Reading an antibody interface on a flavin reductase

The target was a flavin reductase from Micromonosporaceae, possibly a single domain of it: MRREVPAMTGIADRVEHGPARPSWDCSSCGRAWPCDPAREQLAREHGRVDLAIVMWDHLEEAARDMPQAPASELFDRFLRWTD

The starting binder was an antibody Fv, numbered here sequentially along each chain: VH: QVQLQQSDAELVKPGASVKISCKASGYTFTDYFMHWAKQKPEQGLEWIGYIDPDDGDTKYNEKFKGKATLTADKSSSTAYMQLNSLTSEDSAVYFCKRGALIHWGQGTTLTVSS VL: DIQMTQSPASLSVSVGETVTITCRASENIVKMLAWYQQKQGKSPQLLVYAADKLMDGVPSRFSGSGSGTQYSLKINSLQSEDFGSYYCQHNSGPVKTFGGGTRLEIK

In silico complex, binder last:
């Protein structure tokens, strides 16, 4: 007997592009977070200034998790795209 | 609406300890570091440290190691700072702050008086 | 730890004047610098983040600039509500040092 999988809860509607810690790779696609889908979702959820503030707080967490990453690379990765 | 409500002003004697609270609301408590700062009257701000409420990890300004201890209680969404071995130099206003940039508590005045 | 040198420590000026407050970092902080305004008896309020980006609601007479180790806050055509204390803070290293502050007073 096959298990029923509702179309709305099945394959695609649960894909979330969040960071895996401590690597900060995307947990769904494996690219460096924030990946393109994550950036699109974050931009939909926040106004421009609020987005920058949220991403600054993520940068703070990432800097703790990745202490060898240069500050300039983290700035580019987390903040520059929010302009 | 993000709100940080700090505990009331304290008047204490030298040598005592005090525990200042910062209750968070309007956001997910474990998503942001909680920072603490000290401001003596007519003086500037000093950063004390932060705690990650998700796992309890802390980072301190070396000046405050041994003086301040930061903790967090996930179940009550409350961050705490304990100050030990109080002297008159600890008399100040203490602030909590959510994250790196915005949302400060109202401040807690500590007066250490003999 | 990264040291922040803020100047001037105090400044007495009249409404309508233009002022510049500076912060110098002991090493490159990659524009990871914030400017705060604090009125007496109140919590600090963020004015500028990422060295040169204004918070919503901050008047355009405020502007931030700088890169590397040298940063400035400029206030054009001062208004009476602009008097108070100003602080820079970096967020580039593990210890988040404030500048020493600038008290801006009416002349």
């Amino acid at each position: 007997m096959r298990r029923e999988v509702p179309a709305m809860t099945g394959i695609a509607d649960r894909v979330e592009h969040g960071p895996a810690r401590p690597s900060w790779d995307c947990s769904s696609c494996g690219r460096a977070w924030p990946c393109d889908p994550a950036r699109e979702q974050l931009a939909r959820e926040h106004g421009r200034v609020d987005l920058a503030i949220v991403m600054w707080d993520h940068l703070e967490e990432a800097a703790r998790d990745m202490p060898q990453a240069p500050a300039s690379e983290l700035f580019d990765r987390f903040l520059r795209w929010t302009d | 609406q993000v709100q940080l409500q700090q505990s009331d002003a304290e008047l204490v004697k030298p040598g005592a300890s005090v525990k200042i609270s910062c209750k968070a609301s309007g956001y997910t408590f474990t998503d942001y570091f909680m920072h603490w700062a000290k401001q003596k009257p007519e003086q500037g701000l000093e950063w004390i440290g932060y705690i990650d409420p998700d796992d309890g990890d802390t980072k301190y300004n070396e000046k405050f190691k041994g003086k301040a201890t930061l903790t967090a209680d996930k179940s009550s969404s409350t961050a705490y700072m304990q100050l030990n071995s109080l002297t008159s130099e600890d008399s100040a206003v203490y602030f909590c702050k959510r994250g790196a940039l915005i949302h400060w508590g109202q401040g807690t005045t500590l007066t250490v008086s003999s | 730890d990264i040291q922040m040198t803020q100047s001037p420590a105090s400044l007495s000026v009249s409404v309508g004047e233009t002022v510049t407050i500076t912060c110098r970092a002991s090493e490159n902080i990659v524009k990871m610098l914030a400017w705060y305004q604090q009125k007496q008896g109140k919590s600090p309020q963020l004015l500028v983040y990422a060295a040169d980006k204004l918070m919503d609601g901050v008047p355009s007479r405020f502007s931030g600039s700088g890169s590397g180790t040298q940063y400035s806050l400029k206030i054009n055509s001062l208004q009476s509500e602009d008097f108070g204390s100003y602080y820079c803070q970096h967020n580039s290293g593990p210890v988040k040092t404030f500048g020493g502050g600038t008290r801006l007073e009416i002349k």

The site was mostly helical. Target Val49, Ile53, Trp56, Leu59, Phe75 and Leu79 offered nonpolar surface, met largely by the light chain and the third heavy-chain loop, CDR-H3. Target Asp57, Glu60, Glu61 and Arg64 formed a charged stretch facing the heavy chain.

All structures and effects on binding described here were computed, not measured. Each candidate was made from, and compared with, the best design so far, called the parent.

Heavy-chain His35Glu + Arg98Ala with light-chain Met32Ile + Lys53Asn was predicted to destabilize the complex greatly. No reliable structure emerged, so any explanation rested on the parent. There, heavy-chain His35 hydrogen-bonded to target Glu60, light-chain Met32 lay against target Trp56, Leu59 and Phe75, and light-chain Lys53 paired with target Asp83. Placing an acid beside Glu60 was a plausible cause, though not an isolated one.

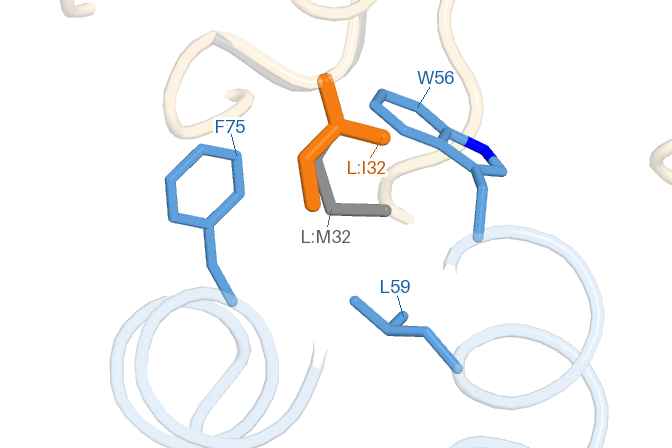
Light-chain Met32Ile overlaid on the parent's pose, with the old side chain gray, the new one orange, and target Trp56, Leu59 and Phe75 blue. Each close-up shows one of several predicted models, with close polar atoms joined by dashes; the text goes by what most predictions agree on, which may be fewer bonds.

Heavy-chain Phe33His + Asp52Gln + Ala100Leu with light-chain Leu54Val sharply lowered predicted affinity. The candidate could not be placed with confidence. In the parent, heavy-chain Phe33 covered target Glu60, Glu61 and Arg64, Asp52 formed a salt bridge with that arginine, and Ala100 sat against target Trp56. Neutral glutamine could not keep the charge pair, and leucine may have crowded the tryptophan.

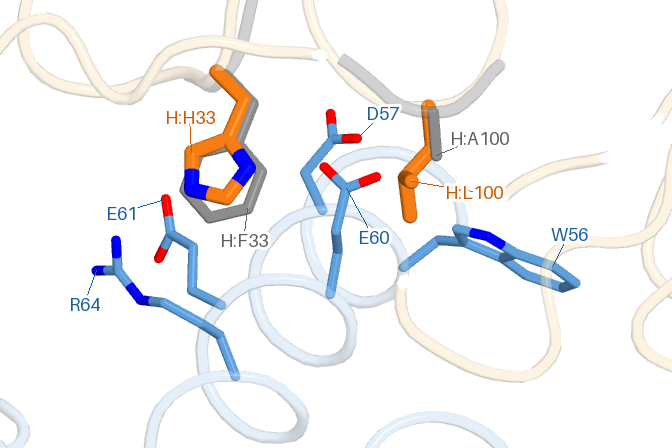
Heavy-chain Phe33His + Ala100Leu overlaid on the parent's pose, with target Trp56, Asp57, Glu60, Glu61 and Arg64.

With heavy-chain Asp31Pro + Asp55Tyr and light-chain Ser92Asn, predicted affinity fell steeply, and the binding geometry was uncertain. Heavy-chain Asp31 and light-chain Ser92 had only grazed the target, whereas heavy-chain Asp55 had formed a salt bridge with target Arg64. Losing that charge, or constraining a loop with proline, could have been responsible.

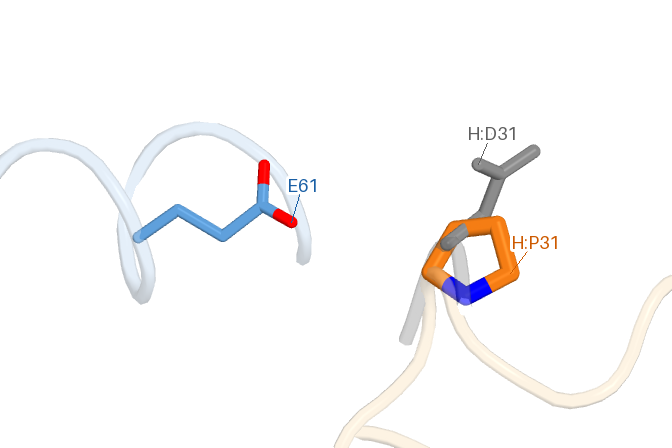
Heavy-chain Asp31Pro beside target Glu61.

Heavy-chain Phe33Met with light-chain Leu33Thr + Lys53Ala was predicted to destabilize the complex strongly, and gave no dependable model. A flexible chain replaced the flat ring over target Glu60, Glu61 and Arg64, while alanine removed the charge that had paired with target Asp83. Either change might have mattered.

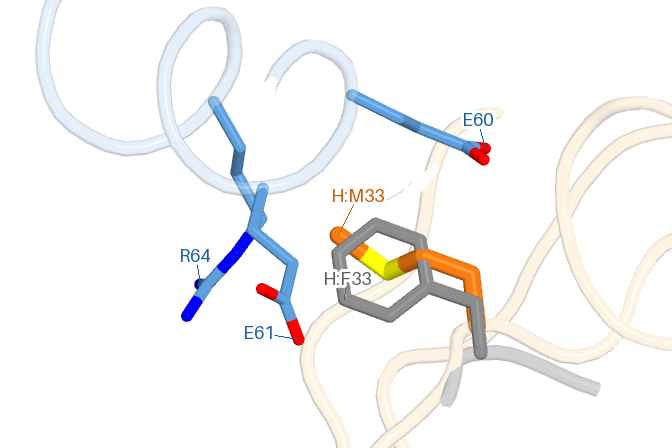
Heavy-chain Phe33Met with target Glu60, Glu61 and Arg64.

Heavy-chain Tyr50Leu + Leu101Gln with light-chain Leu54Ile + Asp56Gly brought a large fall in predicted affinity. The new contacts could not be established. Heavy-chain Leu101 had rested against target Ile53 and Trp56, a nonpolar surface probably ill suited to glutamine's amide. Glycine also removed the light-chain side chain at position 56, which had met target Val49.

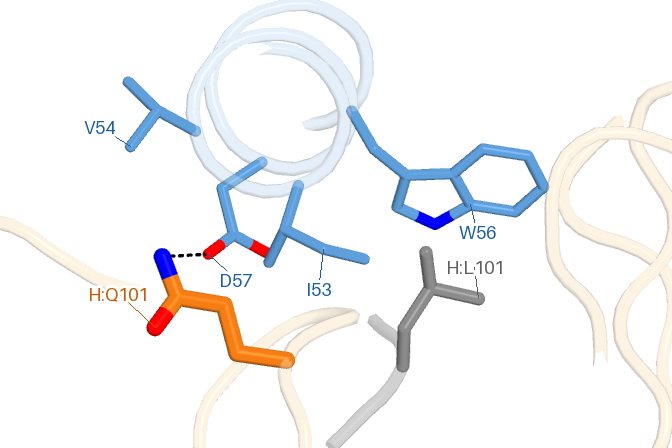
Heavy-chain Leu101Gln with target Ile53, Val54, Trp56 and Asp57.

For heavy-chain Asp31Tyr with light-chain Ala50Ser, predicted affinity fell far below the parent's, with no trustworthy placement. Light-chain Ala50 had touched target Trp56, and a hydroxyl can be costly to bury without a hydrogen-bond partner. The bulky tyrosine, at a position that had scarcely reached target Glu61, was another possible cause.

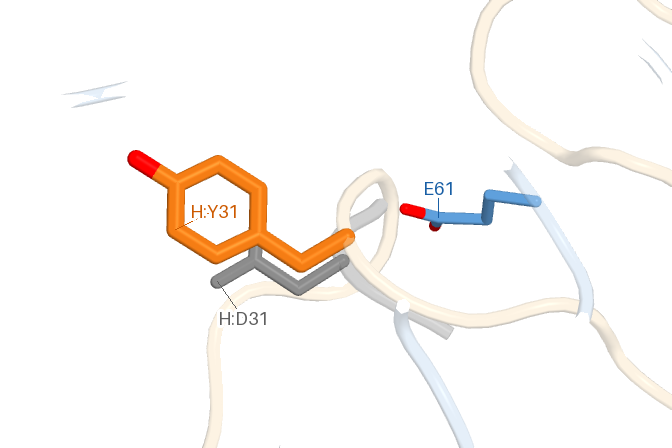
Heavy-chain Asp31Tyr beside target Glu61.

Heavy-chain Phe33Tyr with light-chain Asp56Ile was predicted to destabilize the complex severely, and its arrangement remained unresolved. Tyrosine added only a hydroxyl to the ring lying on target Glu60, Glu61 and Arg64, and isoleucine looked compatible with target Val49. The parent's contacts did not readily explain so large a loss.

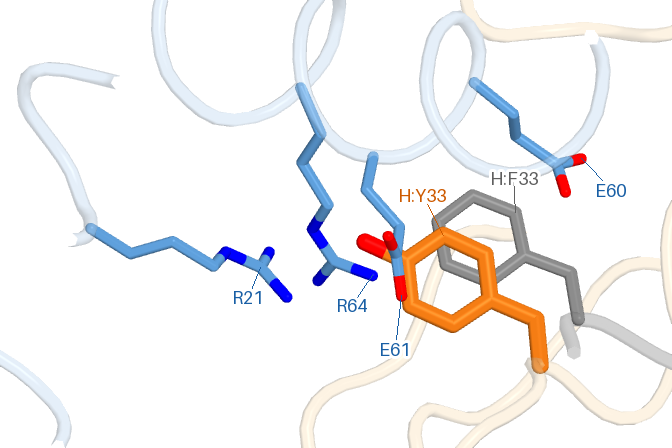
Heavy-chain Phe33Tyr with target Arg21, Glu60, Glu61 and Arg64.

Light-chain Lys31Asn + Lys53Arg was predicted to stabilize the complex. Light-chain Asn31 lay against target Phe75, as the lysine had. At light-chain position 53, the salt bridge to target Asp83 gave way to packing against that residue and hydrogen bonds to target Thr82 and the Leu79 backbone. Arginine's broad guanidinium group can donate hydrogen bonds in several directions, which may have suited this spot, although neither mutation was tested alone. Both were carried forward in the new parent.

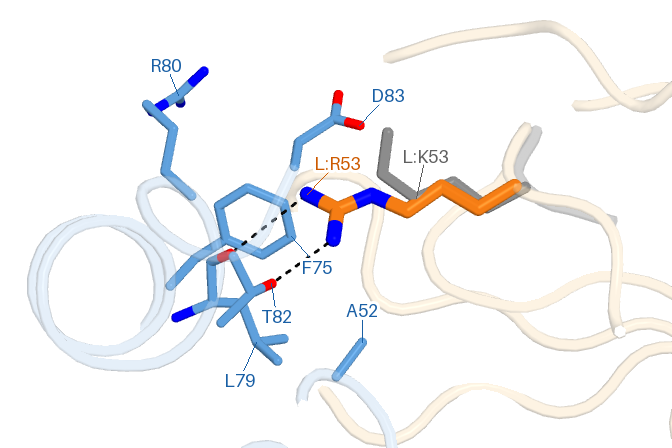
Light-chain Lys53Arg with target Leu79, Thr82, Asp83 and their neighbors.

Heavy-chain Asp31Ser + Phe33Gly + Tyr50Phe + Leu101Asp cut predicted affinity sharply and left no convincing bound structure. Glycine stripped away the ring over the target's charged stretch, and aspartate put a charge where leucine had met target Trp56. Both probably sacrificed useful packing.

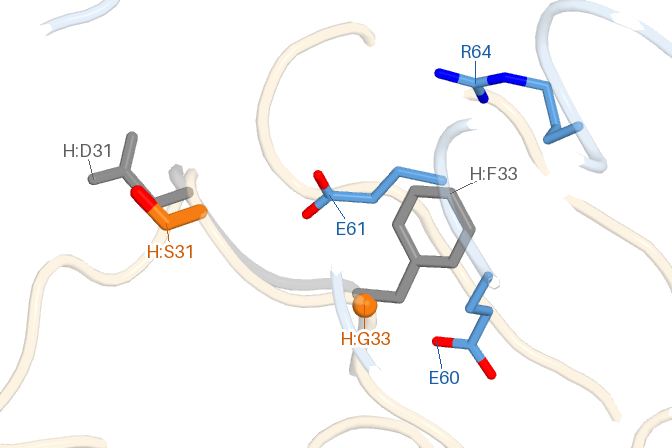
Heavy-chain Phe33Gly + Asp31Ser overlaid on the parent's pose, with target Glu60, Glu61 and Arg64.

Heavy-chain Gly99Lys with light-chain Asp56Leu was predicted to destabilize the complex greatly. Heavy-chain Gly99 had only brushed target Asp57 and Glu60, whereas lysine packed against that aspartate and formed a salt bridge with it. Light-chain Leu56 kept the contact with target Val49. These contacts did not account for the loss. Glycine may have allowed a CDR-H3 shape that residues with side chains adopt less easily.

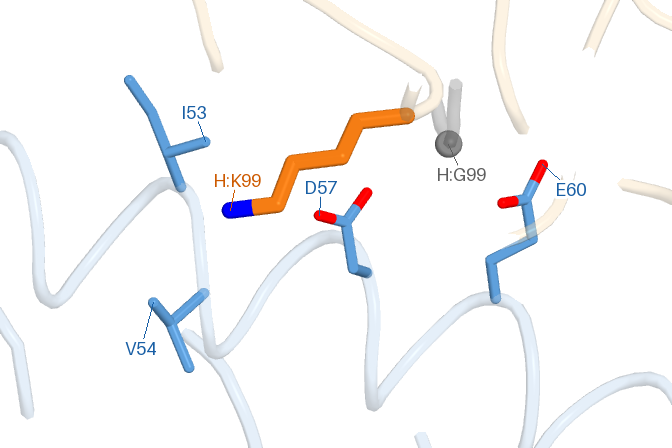
Heavy-chain Gly99Lys with target Ile53, Val54, Asp57 and Glu60.

With heavy-chain Asp57Trp and light-chain Asn91His + Lys96Arg, predicted affinity rose. The new tryptophan traded a salt bridge with target Arg64 for packing against it, while heavy-chain Asp52 stopped packing there. Light-chain His91 kept asparagine's contact with target Trp56 and added a hydrogen bond to it. Light-chain Arg96 formed a salt bridge with target Glu60, which lysine had hardly reached. Any of these could have contributed, since aromatic rings stack well on arginine and arginine pairs well with carboxylates. All three mutations passed into the new parent.

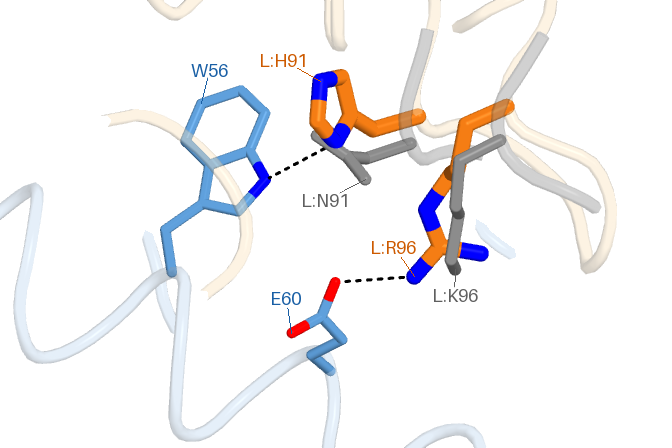
Light-chain Asn91His + Lys96Arg with target Trp56 and Glu60.

Heavy-chain Gly99Ser with light-chain Leu33Arg + Ser92Lys made predicted affinity fall steeply. Serine gained a hydrogen bond to target Asp57, lysine made fuller contact with target Ala71, and arginine remained marginal to target Trp56. However, heavy-chain Ala100 lost its backbone hydrogen bond to target Asp57, and light-chain Val30 left target Ala71 and Ser72. The local gains may have come at the price of shifted loops.

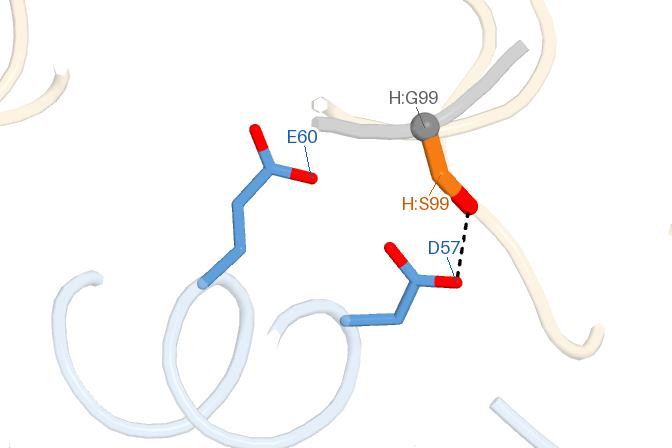
Heavy-chain Gly99Ser with target Asp57 and Glu60.

Heavy-chain Asp55Glu + Ile102Leu with light-chain Ser92Ile was predicted to destabilize the complex strongly. Glutamate kept the salt bridge to target Arg64, leucine still met target Ile53, and light-chain position 92 stayed peripheral. Heavy-chain Phe33 lost contact with target Arg64, but light-chain Val30 and Met32 gained contact with target Phe75 and Leu79, respectively. This mixed picture offered no clear explanation.

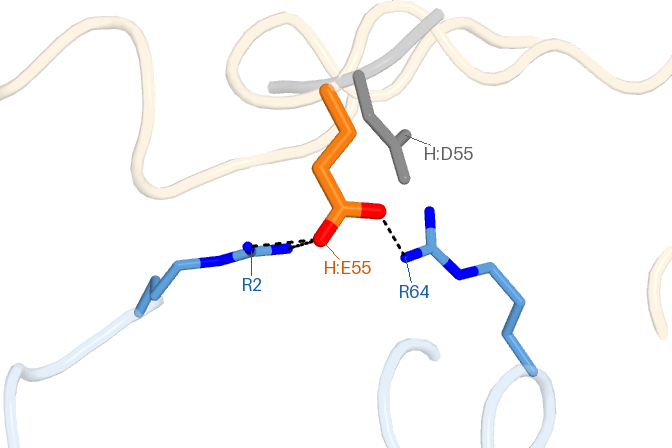
Heavy-chain Asp55Glu with target Arg2 and Arg64.

Heavy-chain Trp57Glu with light-chain Asn31Lys + Arg53Lys + His91Asn produced a large drop in predicted affinity. Glutamate restored a salt bridge to target Arg64, as light-chain Lys53 did to target Asp83. Yet the mutated light-chain positions gave up their hydrogen bonds to target Trp56, Leu79 and Thr82 and their packing on Phe75. The result suggested that the parent's residues, taken together, were worth more than the recovered charge pairs.

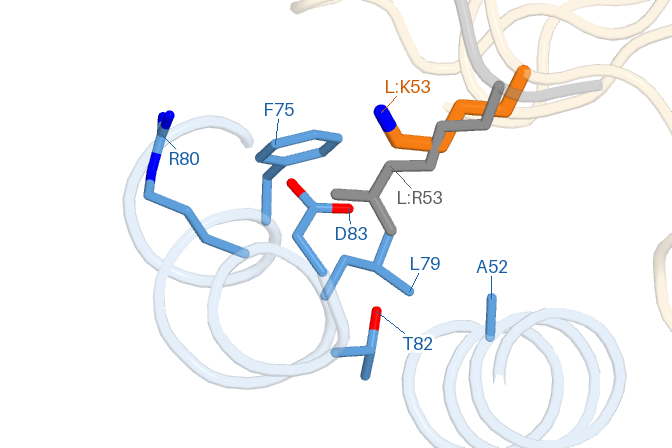
Light-chain Arg53Lys with target Leu79, Thr82, Asp83 and their neighbors.

For heavy-chain Gly99Leu + Leu101Tyr with light-chain Val30Ile + Met55Arg, predicted affinity fell a long way. Heavy-chain Leu99 reached target Trp56 and Glu60, but Tyr101 lost the old contact with that tryptophan and found no stable replacement. Light-chain Ile30 kept valine's contacts, while Arg55 only skimmed target Val49, where methionine had covered both Val49 and Ile53. Light-chain Asn31 also left target Phe75, and light-chain His91 lost its hydrogen bond. New salt bridges to target Arg21 and Asp57 apparently could not make up for these losses.

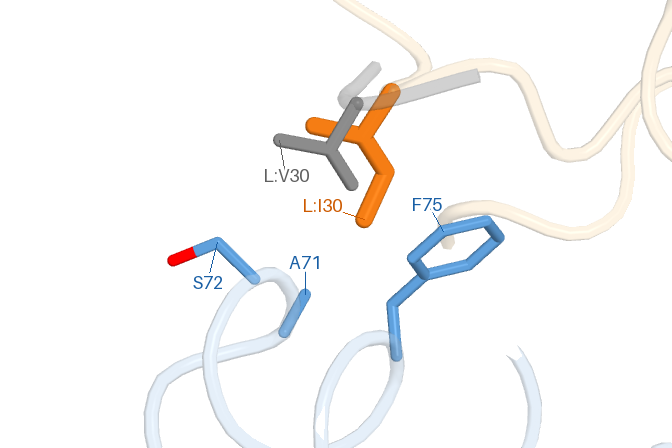
Light-chain Val30Ile with target Ala71, Ser72 and Phe75.

Heavy-chain Tyr32Ser + Tyr50Asp + Ile102Thr with light-chain Ala50Ile was predicted to stabilize the complex. Where light-chain Ala50 had touched only target Trp56, isoleucine spanned Trp56, Phe75 and Leu79, plausibly filling that nonpolar patch better. Heavy-chain Ser32 replaced packing on target Asp57 with a hydrogen bond, and heavy-chain Thr102 stayed against target Ile53. Target Arg48 gained hydrogen bonds with light-chain Tyr49 and the Leu54 backbone, and a salt bridge with light-chain Asp56.

There were apparent costs too. Heavy-chain Asp50 put a negative charge near target Glu60, heavy-chain Ala100 lost its backbone hydrogen bond, and heavy-chain Phe33 and light-chain Tyr49 lost packing on target Arg64 and Trp56, respectively. The four mutations were carried forward together, without evidence that each one helped.

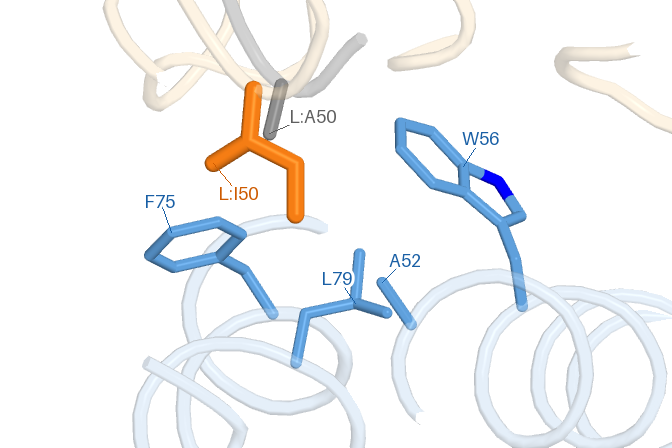
Light-chain Ala50Ile with target Ala52, Trp56, Phe75 and Leu79.

Heavy-chain Leu101Phe with light-chain Tyr49Pro + Ser92Tyr lowered predicted affinity greatly. Phenylalanine lay on target Ile53 instead of Trp56, and the new tyrosine met target Ala71. Proline lost the hydrogen bond to target Arg48 and most of the packing on Val49 and Ala52. Light-chain Leu54 and Asp56 also released target Arg48, which now sat near the like charge of light-chain Arg53. The collapse of this network probably contributed, and the parent was kept.

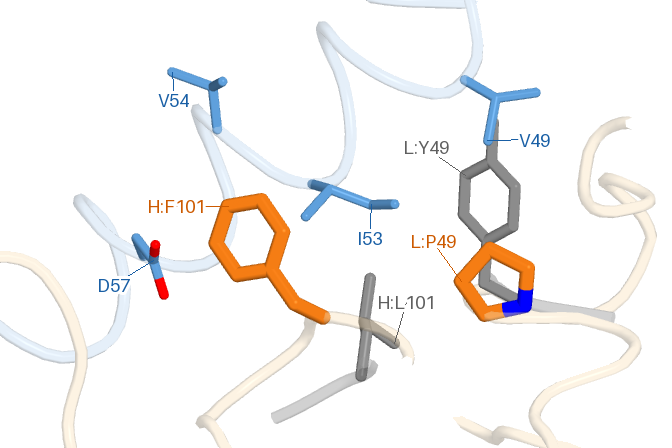
Heavy-chain Leu101Phe and light-chain Tyr49Pro, with the parent overlaid on the candidate's pose, beside target Val49, Ile53, Val54 and Asp57.

The best design overall carried heavy-chain Tyr32Ser + Tyr50Asp + Asp57Trp + Ile102Thr and light-chain Lys31Asn + Ala50Ile + Lys53Arg + Asn91His + Lys96Arg. Its predicted affinity was far above that of the starting binder, and its interface was modelled with confidence.

Its sequence was: VH: QVQLQQSDAELVKPGASVKISCKASGYTFTDSFMHWAKQKPEQGLEWIGDIDPDDGWTKYNEKFKGKATLTADKSSSTAYMQLNSLTSEDSAVYFCKRGALTHWGQGTTLTVSS VL: DIQMTQSPASLSVSVGETVTITCRASENIVNMLAWYQQKQGKSPQLLVYIADRLMDGVPSRFSGSGSGTQYSLKINSLQSEDFGSYYCQHHSGPVRTFGGGTRLEIK

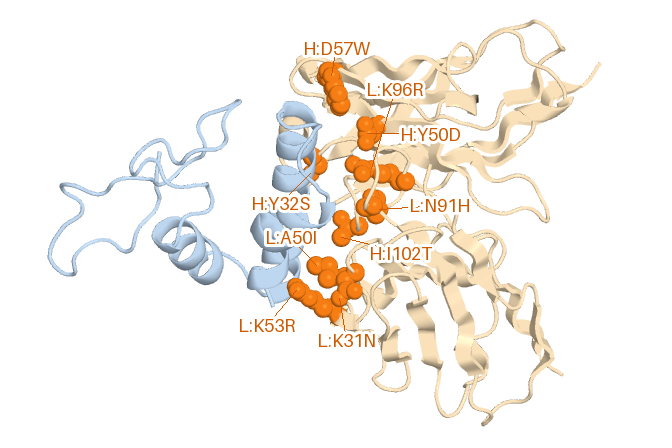
The whole final complex, with the target pale blue, the binder pale orange and side chains that differ from the start as orange spheres.

The predictions favored close, largely nonpolar packing around target Trp56, Phe75 and Leu79, supplied by light-chain Met32, Ile50 and His91 and heavy-chain Ala100 and Leu101. Nearby, they favored light-chain Met55 on target Val49, light-chain Tyr49 and Asp56 as polar partners for target Arg48, and arginine at light-chain position 53 to hydrogen-bond with target Thr82.

Along the charged stretch, the preferred design offered heavy-chain Ser32 to target Asp57, and heavy-chain His35 and light-chain Arg96 to target Glu60. Heavy-chain Phe33 covered target Glu60 and Glu61, while the acids of heavy-chain Asp52 and Asp55 and the ring of Trp57 met target Arg64.

The predictions disfavored every candidate that replaced heavy-chain Phe33, Gly99 or Leu101 or light-chain Asp56, though those mutations always came with others. They also argued against giving up packing or hydrogen bonds to gain a salt bridge, since several candidates added charge pairs and still lost much predicted affinity.